Engineer: The target is a DUF465 domain-containing protein from Undibacterium: MDRIASMLPDLIQDLENFQRVLSELAIEEFELRKIESALEARSAHPANFPDLAKKRAQVSALKEAAAHLHSRLSGRIEQRQRDLFDQMPTFH

The starting nanobody, numbered sequentially, is: QVQLVESGGSLVQPGGSLRLSCAASGRTGSIYSMGWFRQAPGKEREFVAAIQLITGSTNYADSAKGRFTLSRDNTKNTVYLQMNSLKPDDTAVYYCAAEDRYLGLDNPEDVDYWGQGTQVTVSS

Computed backbone of the complex, before any changes:
């Protein structure tokens, strides 16, 4: 029980981080896709977006953080489910 | 709002060691990276070290590699810079820095929050 209780704040923090990262990724990736579509259609020039390289790096960092959190959360959830199942009372 | 408070700056002799601390308070849950910059007299702030708080990945300036170690205590929202083999060229005000825009901390322009600074002086 104490081991499970001590892990709960870390799980909550990871969930909050994951939600925030996914929300930021959705916004920034949508904006980046609009820019890249305009460049592909030749309706804009790369010089019109001086921060393009930085925005690409930002989206890449958000994707990396999201993948890391997804993997870590999947492992934490599986371990917590197993621990809780092992603590369930047995009824006869 | 996030507040960053540095401590541990001191006068040391060449070859000595120091440990700097930075405590974050306020809305710290949004911080993506924390790290350190430094500014010598008459120079611009330069990157020293950063840690990504989600992945634990660290990055060091060439001048810090092999001598400085950045670490974090997640339970206290605190980062530490262990500085070994200090040289007179390391004399500077050391600033804690944080960002929440997912840009990384390798340029001062990417910093969202600065601390007040702590003076490190390496002199015989």
């Amino acid at each position: 029980m104490d081991r499970i209780a001590s892990m709960l704040p870390d799980l909550i923090q990871d969930l909050e981080n994951f939600q925030r990262v996914l929300s930021e990724l959705a916004i920034e990736e949508f904006e980046l896709r609009k820019i890249e579509s305009a460049l592909e259609a030749r309706s804009a020039h790369p010089a019109n977006f001086p921060d393009l390289a930085k925005k690409r790096a930002q989206v890449s960092a958000l994707k990396e953080a999201a993948a890391h959190l997804h993997s870590r959360l999947s492992g934490r959830i599986e371990q917590r489910q197993r621990d809780l199942f092992d603590q369930m009372p047995t009824f006869h | 709002q996030v507040q960053l408070v540095e401590s541990g700056g001191s006068l040391v002799q060449p070859g000595g060691s120091l440990r700097l601390s930075c405590a974050a308070s306020g809305r710290t849950g949004s911080i993506y990276s924390m790290g350190w910059f430094r500014q010598a007299p008459g120079k611009e702030r330069e990157f020293v070290a950063a840690i990504q708080l989600i992945t634990g990945s660290t990055n060091y300036a060439d001048s810090a590699k092999g001598r400085f170690t950045l670490s974090r205590d997640n339970t206290k929202n605190t980062v530490y810079l262990q500085m070994n083999s200090l040289k007179p060229d390391d004399t500077a005000v050391y600033y804690c820095a944080a960002e929440d825009r997912y840009l990384g901390l390798d340029n001062p322009e990417d910093v969202d929050y600065w601390g007040q600074g702590t003076q490190v002086t390496v002199s015989s």

Analyst: All structures and binding effects here are computed estimates that experiments would have to confirm.

Engineer: The first mutant has G29E, Y32H, T55I and E109G. The binder's Gly29 has a backbone hydrogen bond with target Arg20 and its Thr55 rests on target His68, while its Tyr32 and Glu109 lack steady contacts. How does binding change?

Analyst: Predicted binding erodes, so the starting design remains the parent. The mutant has no reliable pose from which to single out a cause.

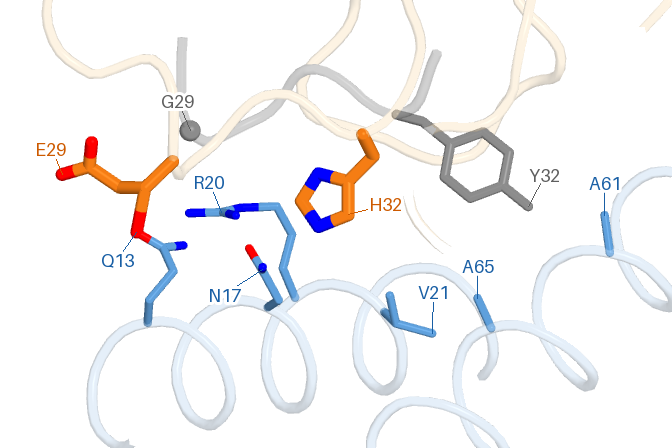
Y32H and G29E with target Asn17, Arg20 and Val21, showing old side chains in gray, new ones in orange and target residues in blue. These views use one predicted model apiece and draw its polar contacts as dashes; only those that persist from model to model count as bonds in the text.

Engineer: Assume T55I, L103V and N107D are introduced. Thr55 lies on target His68, Leu103 grazes target Lys54 and Gln58, and Asn107 has no steady partner. Does binding drop?

Analyst: No, it's predicted to stay about level, and the parent is kept. Ile55 reaches target Glu64, Ala65 and His68, Val103 meets target Gln58, and Asp107 brushes target Lys54. Binder Ile54 loses target Ala65, which may offset the gains.

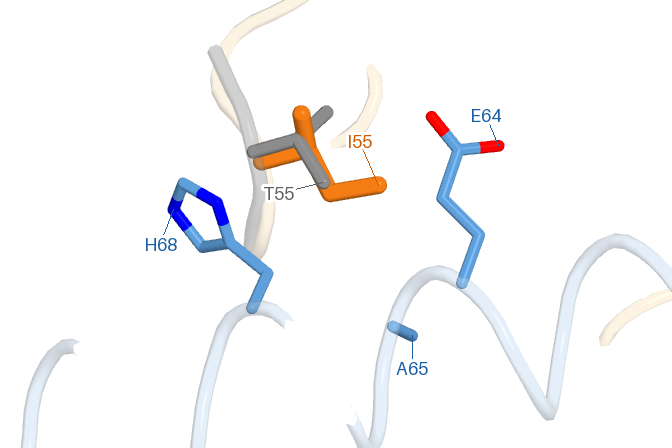
T55I with target Glu64, Ala65 and His68.

Engineer: Take Y32L, T55I and Y102L. Tyr32 has no steady contact, Thr55 touches target His68, and Tyr102 in CDR3 touches target Leu62. True or false: these changes cost binding.

Analyst: False; the predicted gain is large, and this becomes the parent. In a shifted pose, Leu32 meets target Asn17, Ile55 covers target Ala61, Glu64 and Ala65, and Leu102 sits on target Leu62 and Ala65. Target Glu24 gains backbone hydrogen bonds with binder Leu102 and Leu103, plus contact with Arg101. Binder Gly29 bonds to target Asn17, though links to target Arg72 and Lys54 go. Aliphatic side chains may fit this helical surface better, but no single change can take the credit.

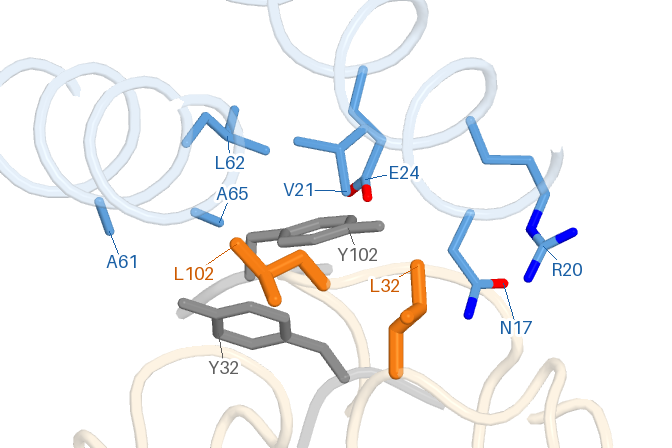
Y102L and Y32L with target Asn17, Glu24, Leu62 and Ala65.

Engineer: Binder Leu103 now has that backbone bond to target Glu24 and lies against target Gln58 and Leu62. Is binding preserved with L103E?

Analyst: No, it's predicted to fall sharply. Glu103 only skims target Lys54 and Gln58, and binder Ile55 and Arg101 lose packing. A carboxylate probably suits neither the target's nonpolar Leu62 nor its acidic Glu24.

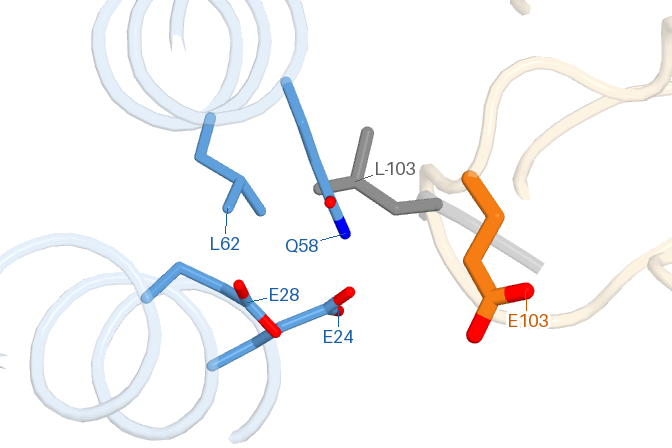
L103E with target Glu24, Glu28, Gln58 and Leu62.

Engineer: In which direction do S30H, I54V, I55F and R101Y push binding? Ser30 has a backbone bond with target Arg20, the CDR2 isoleucines line the target helix from Ala61 to Leu69, and Arg101 touches target Glu24.

Analyst: Steeply downward, in the prediction. No convincing pose emerges, so contacts can't explain it, although reshaping both isoleucines may spoil their fit.

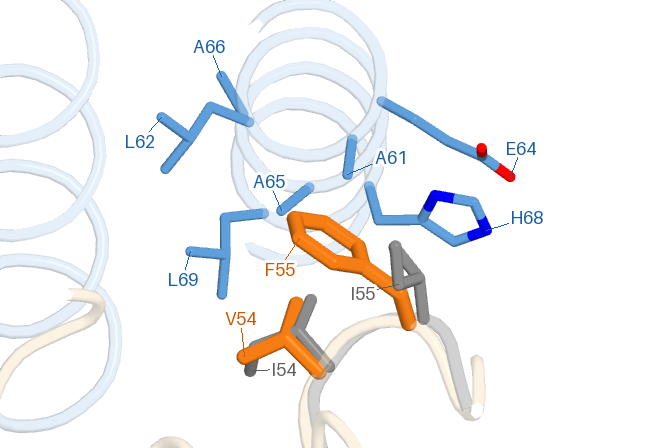
I55F and I54V laid onto the parent's pose, with target Ala61, Ala65, His68 and Leu69.

Engineer: Binder Glu99 in CDR3 has no steady target contact. What is the expected outcome of E99N relative to the parent?

Analyst: Likely improved, and it's carried forward. Asn99 has no steady contact either, but binder Leu102 picks up target Ala61 and binder Leu103 picks up target Glu28. The effect looks indirect, perhaps through loop shape or less negative charge near an acidic patch.

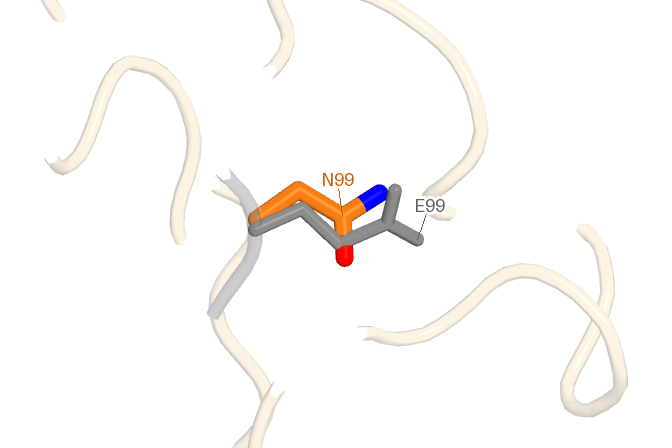
E99N, with no target residue close enough to draw.

Engineer: Ser30 bonds to target Arg20, Leu32 touches target Asn17, and Ile55 and Leu102 share target Ala61 and Ala65. Briefly, what do S30R, L32F, I55R and L102F do?

Analyst: They badly erode predicted binding. Arg55 forms a salt bridge with target Glu64 but leaves the alanines, and Arg30 puts positive charge beside target Arg20. Both phenylalanines find packing, so the arginines are plausible suspects, though neither is isolated.

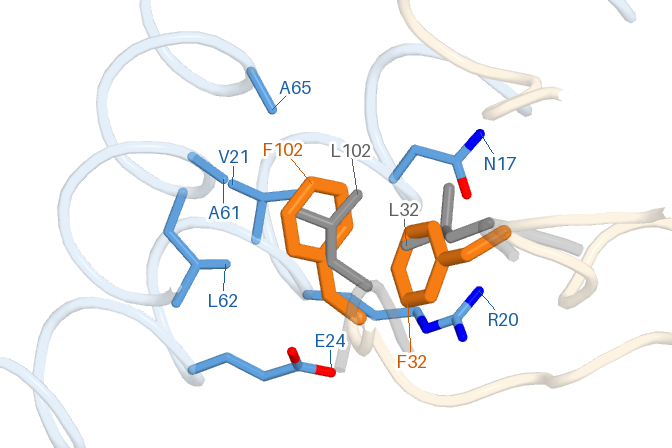
L102F and L32F with target Arg20, Val21, Glu24 and Leu62.

Engineer: Suppose I55T, D100S, L102Y and E109D go in. Ile55 and Leu102 cover those target alanines, Asp100 has a backbone bond with target Arg20, and Glu109 has no steady partner. Does binding drop?

Analyst: Yes, it's predicted to drop. Ser100 and Tyr102 keep the old contacts and Asp109 stays unengaged. Thr55 touches target Glu64 and His68 but leaves the alanines, so lost nonpolar packing may contribute.

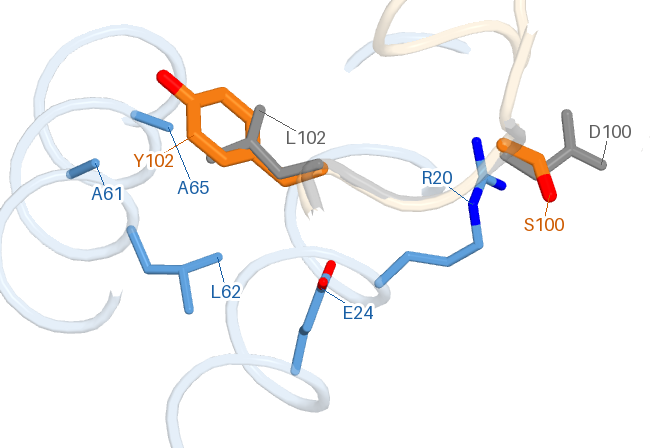
L102Y and D100S with target Arg20, Glu24, Leu62 and Ala65.

Engineer: Binder Leu103 contacts target Glu24, Glu28, Gln58 and Leu62. True or false: L103V costs binding.

Analyst: False; predicted binding is about the same, and the parent stays. Valine gives up packing against the glutamates but keeps the backbone bond to target Glu24 and contact with Gln58 and Leu62, which apparently suffices.

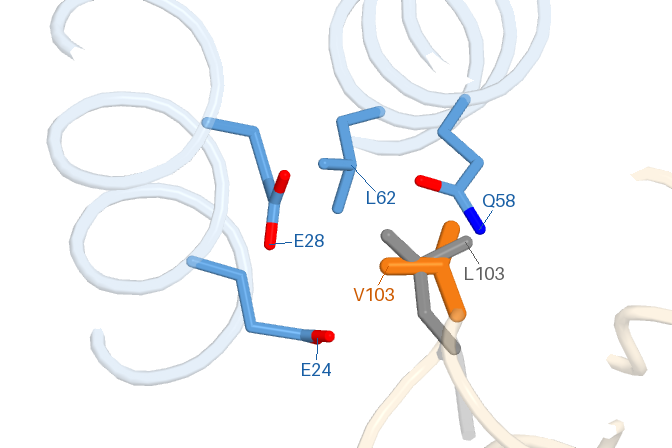
L103V with target Glu24, Glu28, Gln58 and Leu62.

Engineer: With Leu103 making those same contacts, is binding preserved if L103E goes into this Asn99 parent?

Analyst: No, it's predicted to be greatly reduced, now without a dependable pose. Since valine is tolerated, the likely trouble is negative charge beside target Glu24 and Glu28.

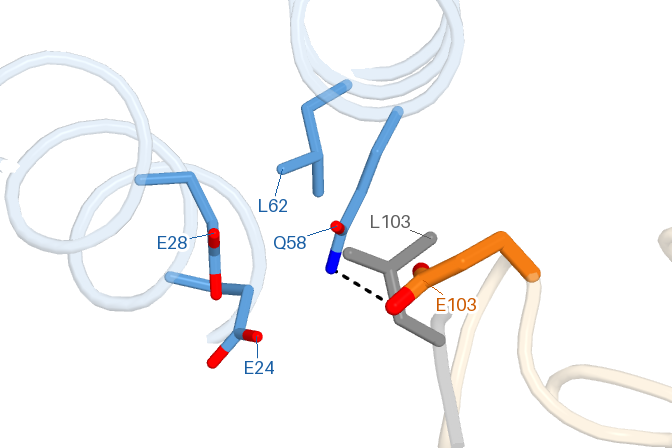
L103E amid target Glu24, Glu28, Gln58 and Leu62.

Engineer: Which way do S30N, D100Q and R101N push binding? Ser30 and Asp100 have backbone bonds with target Arg20, and Arg101 leans on target Glu24.

Analyst: Far downward, by prediction. Gln100 and Asn101 keep those contacts, but Asn30 touches target Arg20 without the bond, and binder Leu102 loses target Ala61. Losing that bond, or the positive charge near target Glu24, could be responsible.

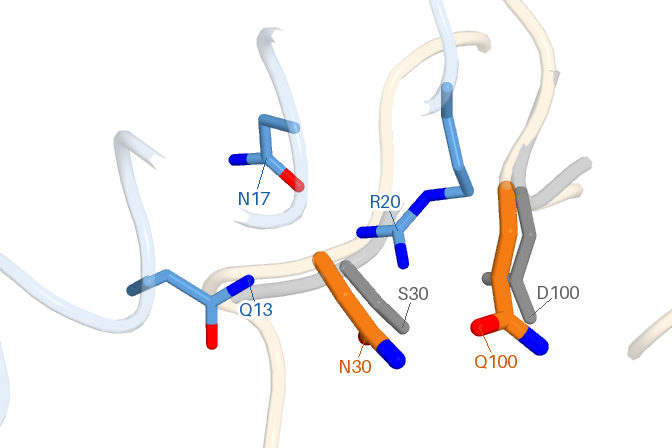
S30N and D100Q with target Gln13, Asn17 and Arg20.

Engineer: Give the expected outcome of Q52N, D100R, L103V and V111Y. Gln52 and Val111 lack steady contacts, Asp100 bonds to target Arg20, and Leu103 sits among target Glu24, Glu28, Gln58 and Leu62.

Analyst: Likely improved, making this the new parent. Asn52 brushes target Ala61 and Ala65, Arg100 and Val103 keep the backbone bonds, and Tyr111 has no steady partner. Binder positions 54, 102 and 103 actually shed some packing, so the contacts don't explain the gain. A more positive CDR3 may suit the target's glutamates.

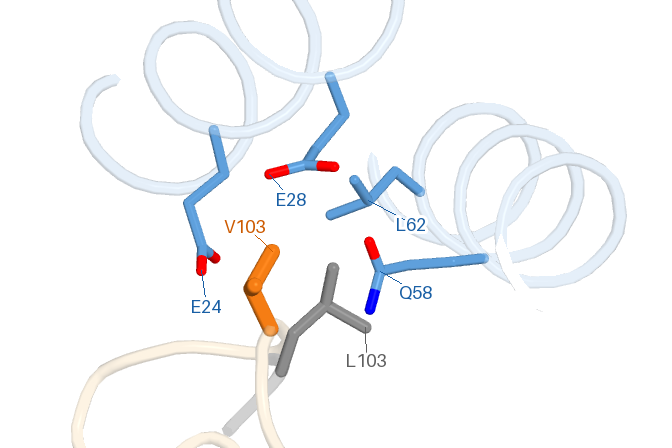
L103V beside target Glu24, Glu28, Gln58 and Leu62.

Engineer: Ser30 bonds to target Arg20, Leu32 touches target Asn17, and Leu102 engages target Glu24 and Leu62. How do S30Y, L32K and L102P affect binding?

Analyst: They severely erode modelled binding and leave the pose uncertain. Proline has no backbone NH to offer target Glu24, which is one possible cause among the three changes.

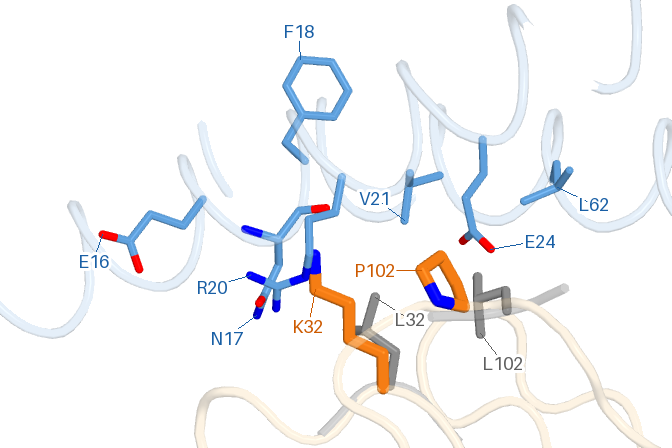
L102P and L32K laid onto the parent's pose, with target Asn17, Arg20, Glu24 and Leu62.

Engineer: Assume R101Y alone, replacing the arginine that lies against target Glu24. Is binding predicted to drop?

Analyst: Yes, by a lot. The binder adopts a different pose, with Tyr101 on target Lys54 and Gln58. Arginine probably helps hold CDR3 at the acidic patch.

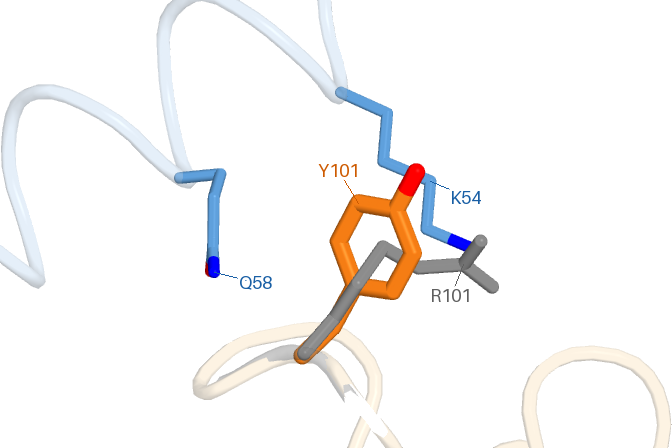
R101Y with target Lys54 and Gln58, the parent laid onto the new pose.

Engineer: Gly29 has a backbone bond with target Asn17, Ile54 touches target Ala65 and Leu69, and Ile55 spans target Ala61, Glu64, Ala65 and His68. True or false: G29F, I54M and I55V cost binding.

Analyst: True, with a large predicted loss. Phe29 keeps the bond and adds target Gln13, and Met54 keeps its partners, but Val55 retains only target Glu64. Valine may be too short there, though the other changes could contribute.

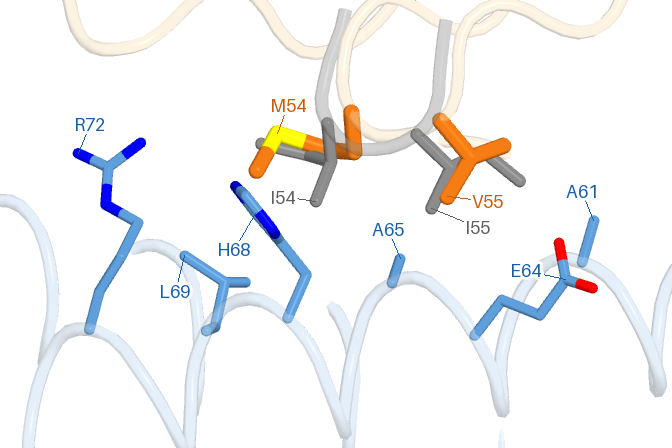
I54M and I55V with target Ala61, Glu64, Ala65, His68 and Leu69.

Engineer: Is binding preserved with just G29Q, at the CDR1 glycine bonded to target Asn17?

Analyst: Yes, essentially preserved in the prediction, and the parent stands. Gln29 keeps that bond and adds hydrogen bonds to target Asp10 and Asp14, while binder Ser30 loses its bond to target Arg20. The new bonds may only repay that loss and the cost of displacing water.

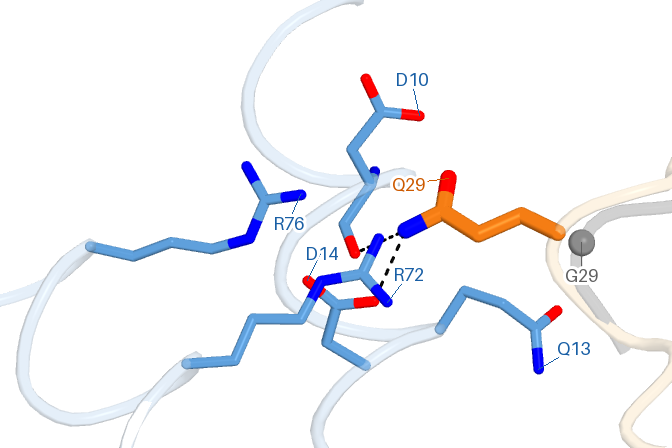
G29Q with target Asp10, Gln13 and Asp14.

Engineer: Binder Leu102 has a backbone bond with target Glu24 and rests on target Leu62. In which direction does L102Y push binding?

Analyst: Strongly downward, as computed. Tyr102 keeps both contacts and adds target Ala61 and Ala65, but binder Ile55 loses those same alanines and binder Val103 loses packing on target Glu24. The ring seems to crowd its neighbours.

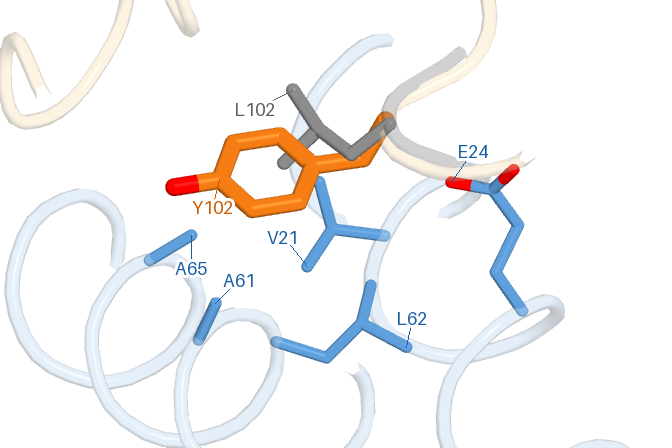
L102Y with target Glu24, Ala61, Leu62 and Ala65.

Engineer: Binder Ile54 sits against target Ala65 and Leu69. What is expected of I54K relative to the parent?

Analyst: Likely much impaired. The new lysine touches target His68 and Leu69 but comes close to target Arg72, and binder Ile55 loses target His68. Charge repulsion and poorer nonpolar packing are the probable reasons.

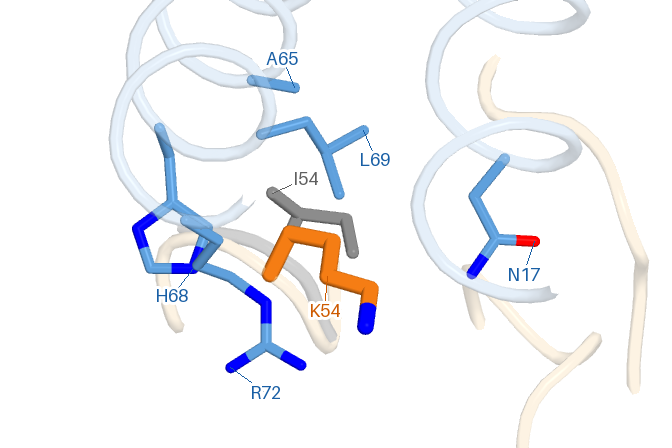
I54K with target Ala65, His68, Leu69 and Arg72.

Engineer: Explain what L32R, N52L, I54Y and D106N do to binding. Leu32 touches target Asn17, Asn52 grazes the target alanines, Ile54 meets target Ala65 and Leu69, and Asp106 forms a salt bridge with target Lys54.

Analyst: They erode predicted binding heavily, and no trustworthy pose shows why. Asparagine can't keep the salt bridge, and Arg32 might repel target Arg20, but the causes can't be separated.

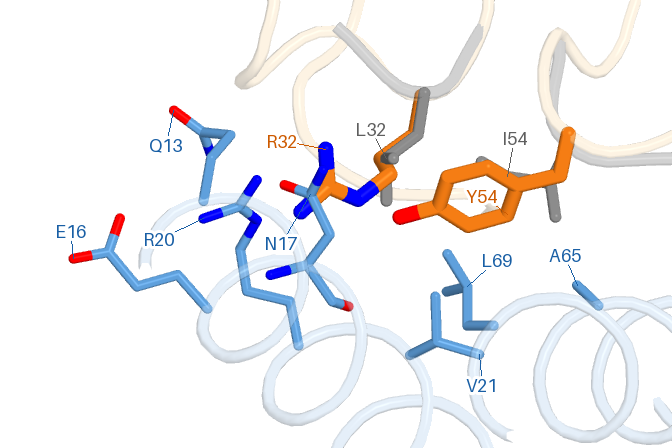
I54Y and L32R laid onto the parent's pose, with target Asn17, Arg20, Ala65 and Leu69.

Engineer: Which design comes out best overall?

Analyst: The one carrying Y32L, Q52N, T55I, E99N, D100R, Y102L, L103V and V111Y. It has a confidently modelled interface and is predicted to bind far better than the start: QVQLVESGGSLVQPGGSLRLSCAASGRTGSILSMGWFRQAPGKEREFVAAINLIIGSTNYADSAKGRFTLSRDNTKNTVYLQMNSLKPDDTAVYYCAANRRLVGLDNPEDYDYWGQGTQVTVSS

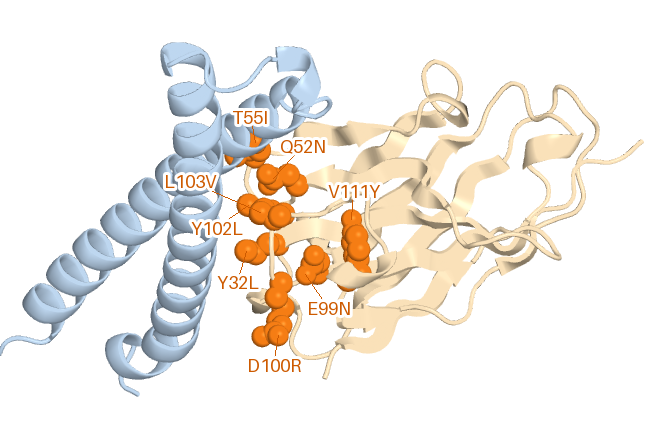
The whole final complex, with the target pale blue, the binder pale orange and side chains that differ from the start as orange spheres.

Engineer: What does this target want from a binder?

Analyst: The predictions favor aliphatic side chains against the target helix from Gln58 to Leu69: isoleucine at binder positions 54 and 55, leucine at 102, and leucine or valine at 103. They also favor binder Arg101 beside target Glu24 and neutral asparagine over glutamate at 99. Backbone bonds tie binder positions 102 and 103 to target Glu24, 30 and 100 to target Arg20, and 29 to target Asn17. Binder Leu32 rests on target Asn17, while binder Arg27 and Asp106 pair with target Glu16 and Lys54. Support for Leu32, Ile55 and Asp106 comes only from combined changes, and Arg27 is never varied.

The predictions argue against glutamate at binder position 103, lysine at 54, and tyrosine at 101 or 102. Extra contacts at one position may bring no gain when its neighbours lose theirs.